# Designing a nanobody against a bacterial nuclease-domain protein

The target was a bacterial Phage-Barnase-EndoU-ColicinE5/D-RelE like nuclease 2 domain-containing protein, possibly represented here by just one domain.

Target sequence: MERGEDDLHFQVQCPLGAMIRTTKAYWEIITRIKHPQIQGKEEAVKHTLRNPIFIRQSKSDPKIYLFYSRDKTHYLCVVARVLNGEGFIITAYITSKIVEGTLIWTKEQAKK

Starting nanobody, numbered sequentially along the chain: QVQLVESGGGSVQPGGSLRLSCVVSGYTVSAFDIGWFRQVPGKGLEWVSGITGIIGATYYADSVKGRFTISQDNAKNTVYLQMNSLKPEDTAMYYCAAFYVGPYSTEFYTYWGKGTQVTVSS

This is the structural model for those sequences.
Amino acid sequence: MERGEDDLHFQVQCPLGAMIRTTKAYWEIITRIKHPQIQGKEEAVKHTLRNPIFIRQSKSDPKIYLFYSRDKTHYLCVVARVLNGEGFIITAYITSKIVEGTLIWTKEQAKK
Amino acid sequence: QVQLVESGGGSVQPGGSLRLSCVVSGYTVSAFDIGWFRQVPGKGLEWVSGITGIIGATYYADSVKGRFTISQDNAKNTVYLQMNSLKPEDTAMYYCAAFYVGPYSTEFYTYWGKGTQVTVSS
């Protein structure tokens, strides 16, 4: 069992107005262990949170949001829990499928 | 106390199949992101596959796509890895791991099983 320390790696403001952050220890778990395909994609993850093409809210847990951007023929999905204006990255991955959630925000509608 | 126990390993000829199980106790499996990892003695740990418990997304290393399938059975509190078309290079000790991020902070928890051996040889 391992417990990570609260040592900020980055944070970004998302279109929902929340600050989404992660720690150095947890980012290493995501990139080196959990999802090695995200290694080297830190700026893409930040961009996805800051300027997603759309956001879906989890049907199973309304505090969980899925931020999408395009990654070639796939999507980059960043999953975060948001509570009281603060958010924390749960995971990030590349997928061809949108498997969960209700559409709540799109970049095209936000331009209006 | 959260514990993970792998089973289902064994010896099989190339082209064969095995199903690994990761039984989680002490907490509901759907609260975790679960991953399968493998290690050959003297080499580093290699990620194989994962499932995001609450949203159900599955993902795979390129080396196993199309051959391996991860799934989750909440009633049995178990994650499975179905391994088909096995190759000698799939020989390794296979571990499951569970990842949980707390609701308010950067606190996170990682739990590992003890592993189950998979051997693919003619």

All structures and binding effects described here were computed, and none was measured.

## CDR3 and its neighbouring loops

Design 1 made two substitutions in the binder's CDR3, Ser105Arg and Phe108Leu, and was expected to be a weaker binder than the starting nanobody. Phe108 had rested against target Gly4, Ala25, Tyr26 and Ile29, while Ser105 only grazed target Arg21 and Phe88. The variant could not be placed reliably, but leucine may have covered less of that patch, and arginine may have been repelled by target Arg21.

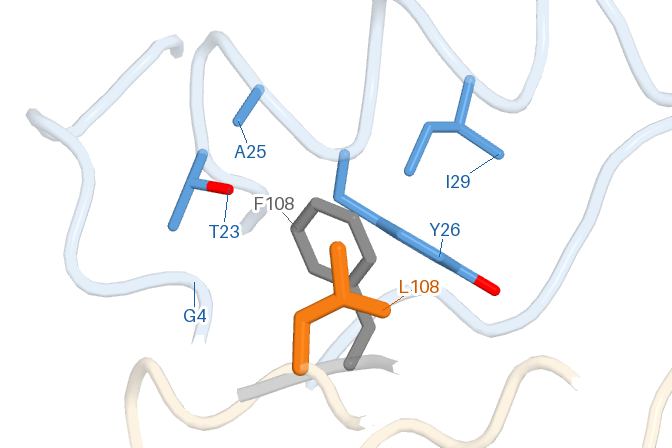
Phe108Leu near target Ala25, Tyr26 and Ile29, with the old side chain in gray, the new one in orange and target residues in blue. Throughout, dashed lines are the polar contacts of just the one model drawn; the text goes by what most predictions agree on, which may be fewer bonds.

Design 2 combined Asp33Trp in CDR1, Ile55Asn in CDR2 and Ser105Trp, and was predicted to be a much weaker binder. Asp33 had formed a salt bridge with target Lys34, and Ile55 had lain against target Tyr93 and Glu100. No dependable model emerged, although losing both a charge pair and a nonpolar contact was a plausible cause. The starting nanobody remained the running best.

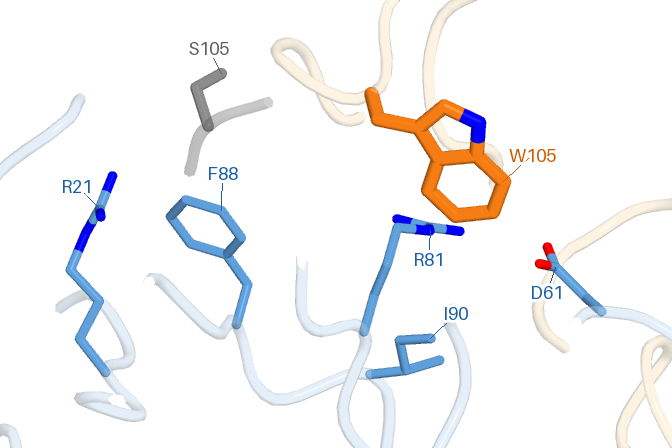
Ser105Trp near target Arg21, Arg81 and Phe88, with the variant laid onto the earlier design's pose.

With Thr52Ile in CDR2 and Ser105Asn and Thr110Val in CDR3, design 3 was expected to be a stronger binder. Ile52 settled against target Thr91 and Tyr93, which threonine had only brushed. Asn105 hydrogen-bonded to both the backbone and side chain of target Arg81, contacted target Phe88, and bonded through its own backbone to target Arg21. An amide reaches farther than a serine hydroxyl and can both donate and accept hydrogen bonds, which probably suited this site. Val110 kept the backbone bond to target Glu2 and added contact with it. The credit could not be divided, and all three substitutions entered the running best.

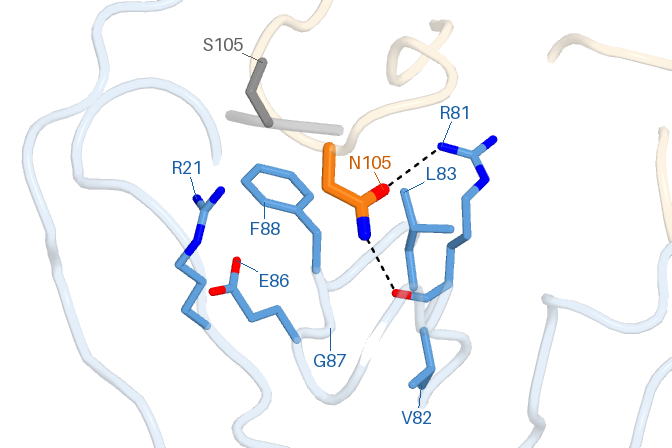
Ser105Asn with target Arg21, Arg81, Leu83 and Phe88.

## Around the target's N-terminus and Lys34

Phe108Glu and Tyr109Ser made design 4 a much weaker binder in the prediction. Phe108 had covered the patch around target Tyr26 and Ile29, and Tyr109 had touched target Met1. The new binding geometry was uncertain, but a carboxylate would be costly to bury against such a nonpolar surface.

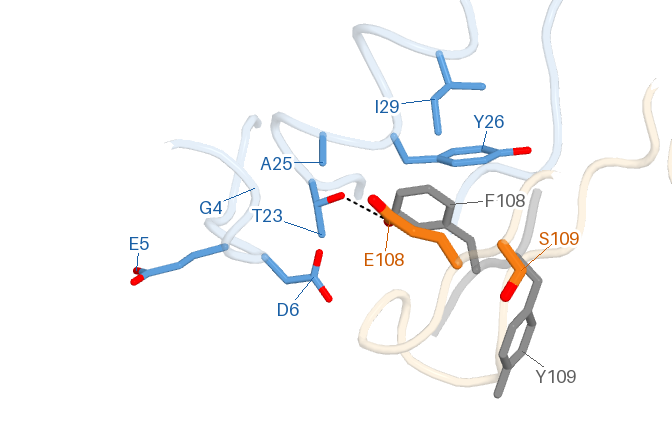
Phe108Glu and Tyr109Ser near target Gly4, Ala25, Tyr26 and Ile29.

Design 5, carrying Phe99Tyr and Tyr109His in CDR3, was also expected to be a far weaker binder. Phe99 had sat against target Ile29 and Lys34, where an added hydroxyl might have lacked room or a partner. Without a trustworthy model, that possibility could not be separated from any effect of histidine near target Met1.

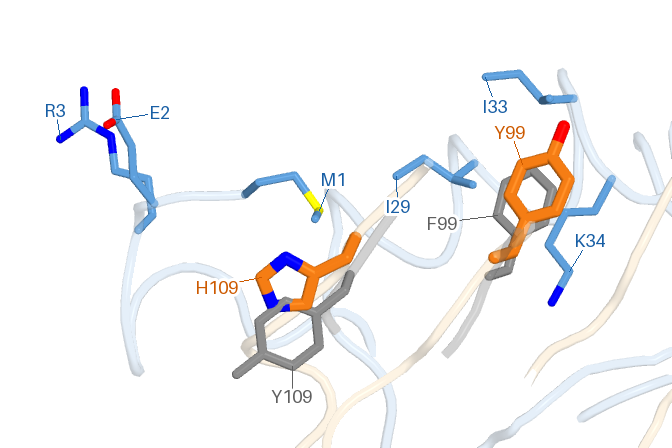
Phe99Tyr and Tyr109His near target Met1, Ile29, Ile33 and Lys34.

Design 6 paired Asp33Glu with Tyr109Gly and was expected to be a stronger binder. Glu33 preserved the salt bridge to target Lys34 and added hydrogen bonds to target His35 and Thr91, presumably because it was one methylene longer. Gly109 gave up the contact with target Met1, suggesting that this contact was dispensable. Elsewhere, Asn105 gained contact with target Leu83, and Phe108 with target Phe88. Both substitutions were carried into the new running best.

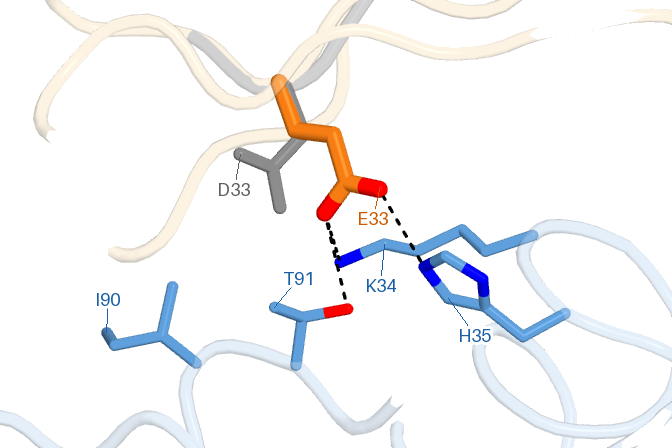
Asp33Glu with target Lys34, His35 and Thr91.

For design 7, with Thr106Gln and Glu107Gly in CDR3, the expectation was a weaker binder. Old and new residues alike only skimmed the target's N-terminal segment, so local contacts did not explain the result. Farther away, Ile55 lost target Leu66 and Tyr93, and binder Tyr59 lost its hydrogen bond to target His35. A more flexible glycine-containing loop may have shifted the fit.

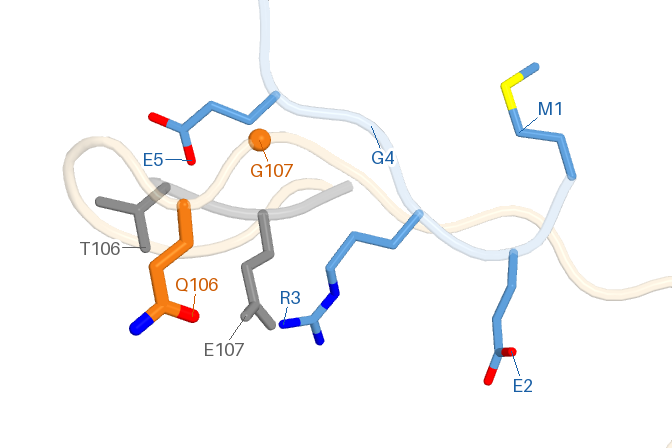
Thr106Gln and Glu107Gly beside the target segment from Met1 to Glu5.

## The surface around target Arg81 and Tyr26

Design 8 introduced Ile55Leu, Asn105Asp and Val110Ala, and was expected to be a much weaker binder than the running best, design 6. Asp105 formed a salt bridge with target Arg21 but lost the hydrogen bonds to target Arg81. Unlike asparagine, aspartate has no side-chain donor to offer a backbone carbonyl. Leu55 kept target Leu66 but exchanged target Tyr93 and Glu100 for Val79, and Ala110 lost the contact valine had made with target Ile29. The new charge pair apparently did not offset these losses.

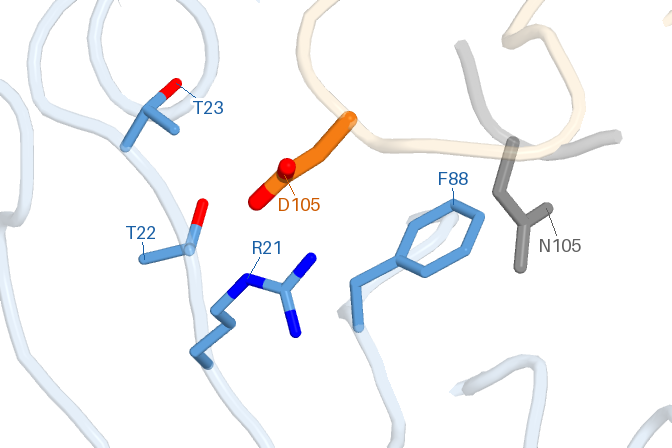
Asn105Asp with target Arg21, Thr23 and Phe88, with the old binder laid onto the new pose.

A far weaker binder was also predicted for design 9, which carried Val101Glu and Gly102Leu in CDR3. Val101 had nestled among target Tyr26, Phe88 and Ile90, and the backbones of both Val101 and Gly102 had hydrogen-bonded to target Arg81. Glu101 retained only target Tyr26, Leu102 made no lasting contact, and Asn105 lost part of its network. Charge in a nonpolar hollow and bulk in place of glycine could each have displaced the loop.

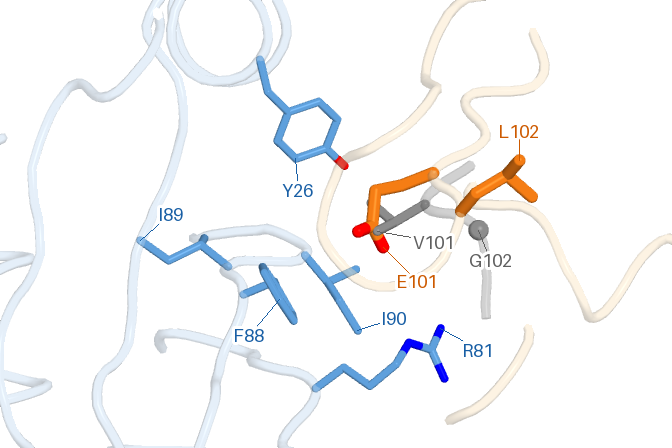
Val101Glu and Gly102Leu with target Tyr26, Arg81, Phe88 and Ile90.

Design 10 brought together Phe99Trp, Phe108Leu and Tyr111Ile, and was expected to be a much weaker binder. Trp99 kept target Ile29 and Lys34 but lost target Ile33. In the running best, Phe108 spread from target Arg3 and Gly4 across Thr23, Ala25, Tyr26 and Ile29 to Phe88, whereas Leu108 reached only Tyr26 and Phe88. Binder position 111 contributed little in either form. Shape seemed to matter here as well as hydrophobicity.

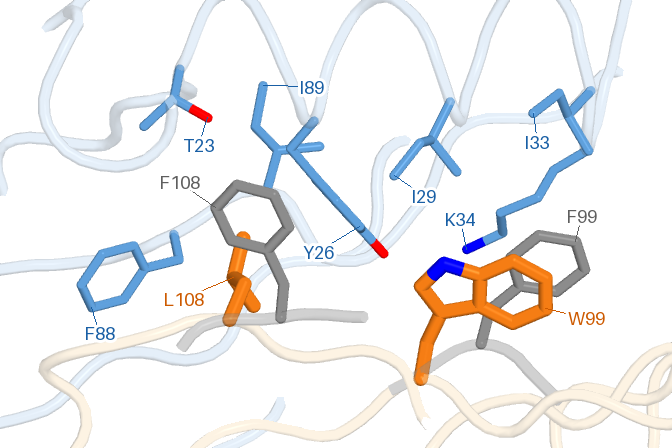
Phe99Trp and Phe108Leu with target Tyr26, Ile29, Ile33, Lys34 and Phe88.

Asn105Ser and Phe108Tyr gave design 11, a weaker binder by prediction. Ser105 touched target Phe88 but lacked the hydrogen bonds to target Arg21 and Arg81. Tyr108 kept much of the ring's footprint and bonded to target Thr23 and the backbone of target Glu5, although it lost target Ile29 and the backbone bond to target Glu2. The retained ring may explain why the decline was smaller than in design 10.

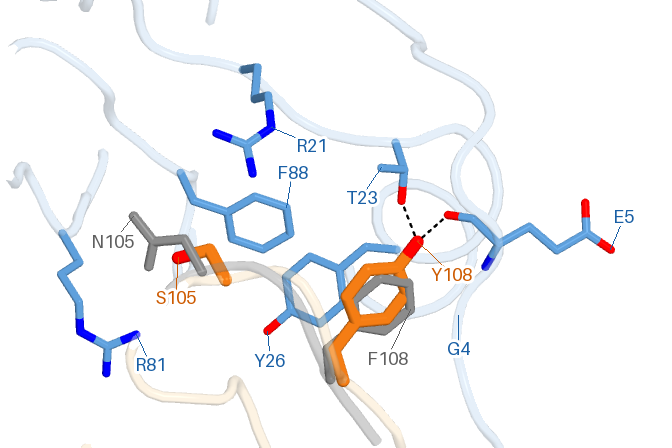
Asn105Ser and Phe108Tyr with target Glu5, Arg21, Thr23, Tyr26 and Arg81.

Design 12 contained Ile52Lys and Val101Tyr and was expected to be a far weaker binder. Its position on the target was not reliably resolved. Lysine would have put a charge where Ile52 met target Thr91 and Tyr93, and tyrosine may have been too large for valine's place among target Tyr26, Phe88 and Ile90.

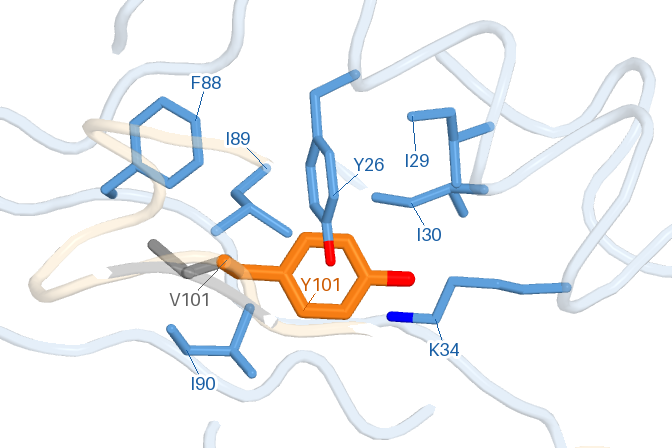
Val101Tyr near target Tyr26, Phe88 and Ile90, with the variant laid onto the earlier design's pose.

With Tyr100Leu and Asn105Tyr in CDR3, design 13 was predicted to be a much weaker binder. Leu100 dropped the contact that tyrosine had made with target Met1. Tyr105 still lay against target Arg81, Leu83 and Phe88 but made none of asparagine's hydrogen bonds, and Gly102 lost its own bond to target Arg81. Covering this site was apparently no substitute for matching its polar groups.

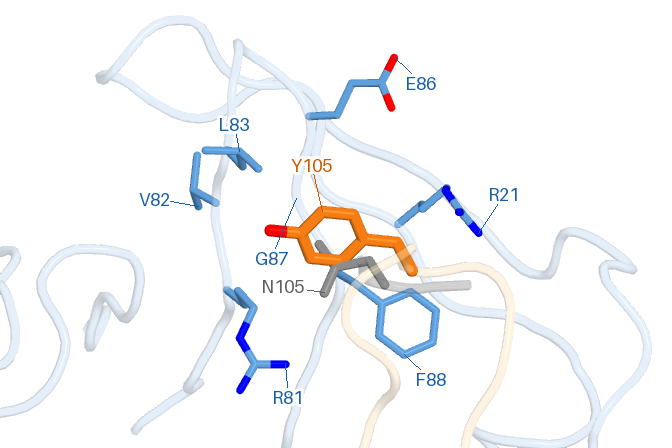
Asn105Tyr with target Arg21, Arg81, Leu83 and Phe88.

Design 14 combined Ile52Gln, Asn105Tyr and Phe108Asp, and again a much weaker binder was expected. Gln52 lost the close fit against target Thr91 and Tyr93, and Asp108 only grazed target Tyr26 and Ile29. Tyr105 left target Arg81 and hydrogen-bonded to target Thr22 and Thr23 instead. Those bonds probably could not make up for so much lost nonpolar contact.

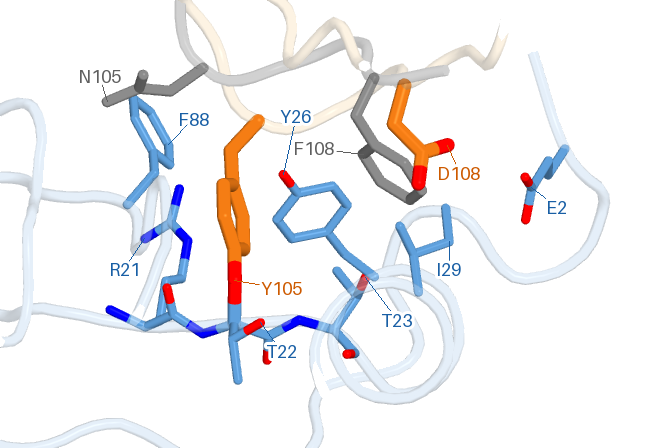
Asn105Tyr and Phe108Asp with target Thr22, Thr23, Tyr26, Ile29 and Phe88.

Tyr100Arg, Tyr104Ile and Asn105Asp left design 15 a far weaker binder in the calculation. Arg100 lost target Met1, while binder position 104 stayed marginal to target Leu83. Asp105 merely brushed target Phe88, without even the salt bridge seen in design 8, and Val101 and Phe108 also lost contacts. The neutral amide at position 105 may therefore have helped to seat the surrounding loop.

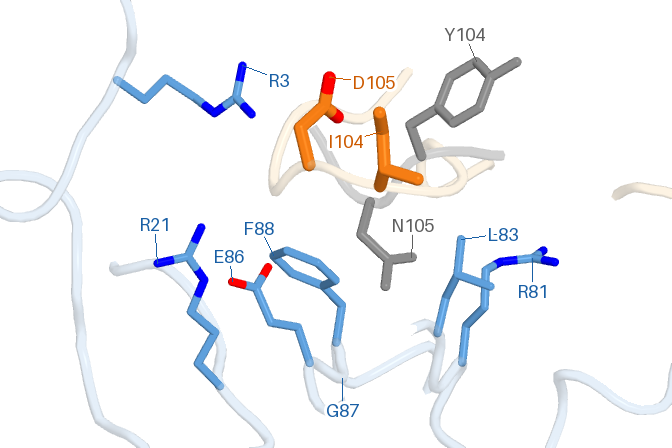
Tyr104Ile and Asn105Asp near target Arg21, Arg81, Leu83 and Phe88.

## The base of CDR3 and the edge of CDR2

Design 16, with Phe99Glu and Thr106Arg, was expected to be a much weaker binder than design 6. Glu99 hydrogen-bonded to target Tyr26 and still touched target Lys34, but it gave up target Ile29 and Ile33. Arg106, like threonine, made only glancing contact. Although binder Phe32 gained target Arg81 and Ile90, Phe108 lost target Ile29, so poorer coverage of the target's isoleucines was the likelier cause.

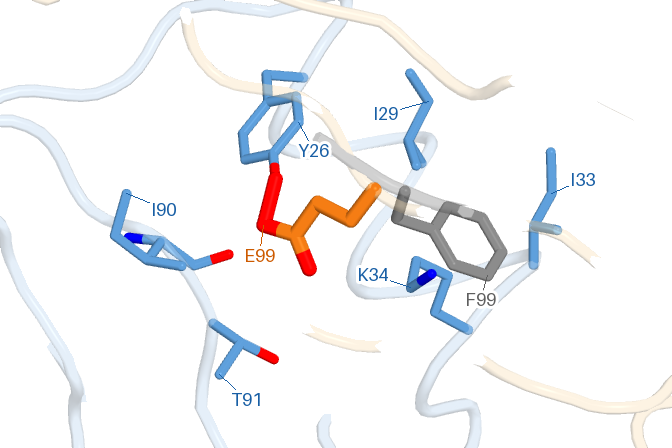
Phe99Glu with target Tyr26, Ile29, Ile33 and Lys34.

Design 17 changed consecutive residues through Phe99Asp, Tyr100Met and Val101Met, and was predicted to be a far weaker binder. No convincing complex was obtained. Aspartate removed the ring from target Ile29 and Ile33, Met100 replaced the ring beside target Met1, and Met101 may have fitted poorly where compact valine had sat.

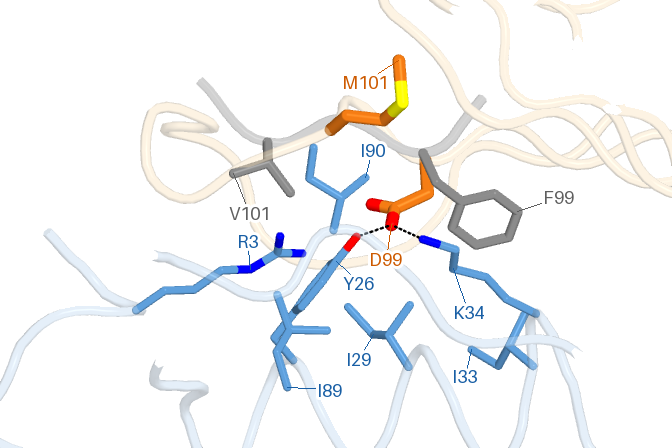
Phe99Asp and Val101Met near target Tyr26, Ile29, Ile33 and Ile90.

Design 18 carried Ala31Asp in CDR1, Tyr59Asp in CDR2 and Gly109Tyr, and was expected to be a stronger binder. Tyr109 restored the contact with target Met1, while binder position 31 had no persistent partner before or after. Asp59 only grazed target Ile94, giving up tyrosine's hydrogen bond to target His35 and its contact with target Tyr93, and Phe108 lost target Phe88. The contacts did not readily explain the gain, but they suggested that Tyr59 was not essential. All three substitutions were kept.

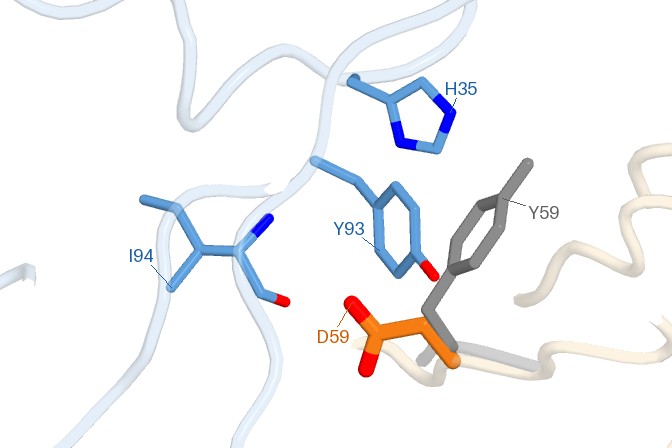
Tyr59Asp with target His35, Tyr93 and Ile94.

## What this target wants from a binder

Design 18 was the best overall. It was expected to be a much stronger binder than the starting nanobody, and its interface was modelled with confidence. It differed from the start by Ala31Asp, Asp33Glu, Thr52Ile, Tyr59Asp, Ser105Asn and Thr110Val.

Final sequence: QVQLVESGGGSVQPGGSLRLSCVVSGYTVSDFEIGWFRQVPGKGLEWVSGIIGIIGATDYADSVKGRFTISQDNAKNTVYLQMNSLKPEDTAMYYCAAFYVGPYNTEFYVYWGKGTQVTVSS

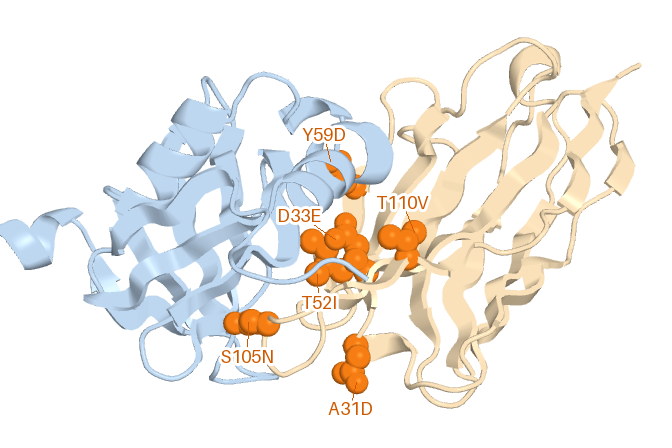
The whole final complex, with the target in pale blue, the binder in pale orange and side chains that differ from the start as orange spheres.

The predictions favored a nonpolar core built on CDR3: Phe99 against target Ile29, Ile33 and Lys34, Phe108 against target Ala25, Tyr26 and Ile29, and compact Val101 among target Tyr26, Phe88 and Ile90. Val110 added contact with target Ile29. In CDR2, Ile52 suited target Thr91 and Tyr93, and Ile55 suited target Leu66 and Glu100. The framework residues Phe37 and Trp47, never varied, covered target Ile33 and Pro36.

The favored polar residues had the reach and chemistry to meet several partners at once. Glu33 linked target Lys34, His35 and Thr91. Asn105 engaged target Arg21 and Arg81, supported by the backbone bonds from Val101 and Gly102 to target Arg81. Binder positions 31, 59 and 109 appeared more tolerant of change.

The predictions argued against charge at binder positions 52, 99, 101 and 108, against resizing the phenylalanines or Val101, and against replacing Gly102 or Asn105. Because every design carried several substitutions, these preferences were inferred from combinations. Across them, a new hydrogen bond or salt bridge did not rescue the predicted binding when the nonpolar core or the network at target Arg81 was disrupted.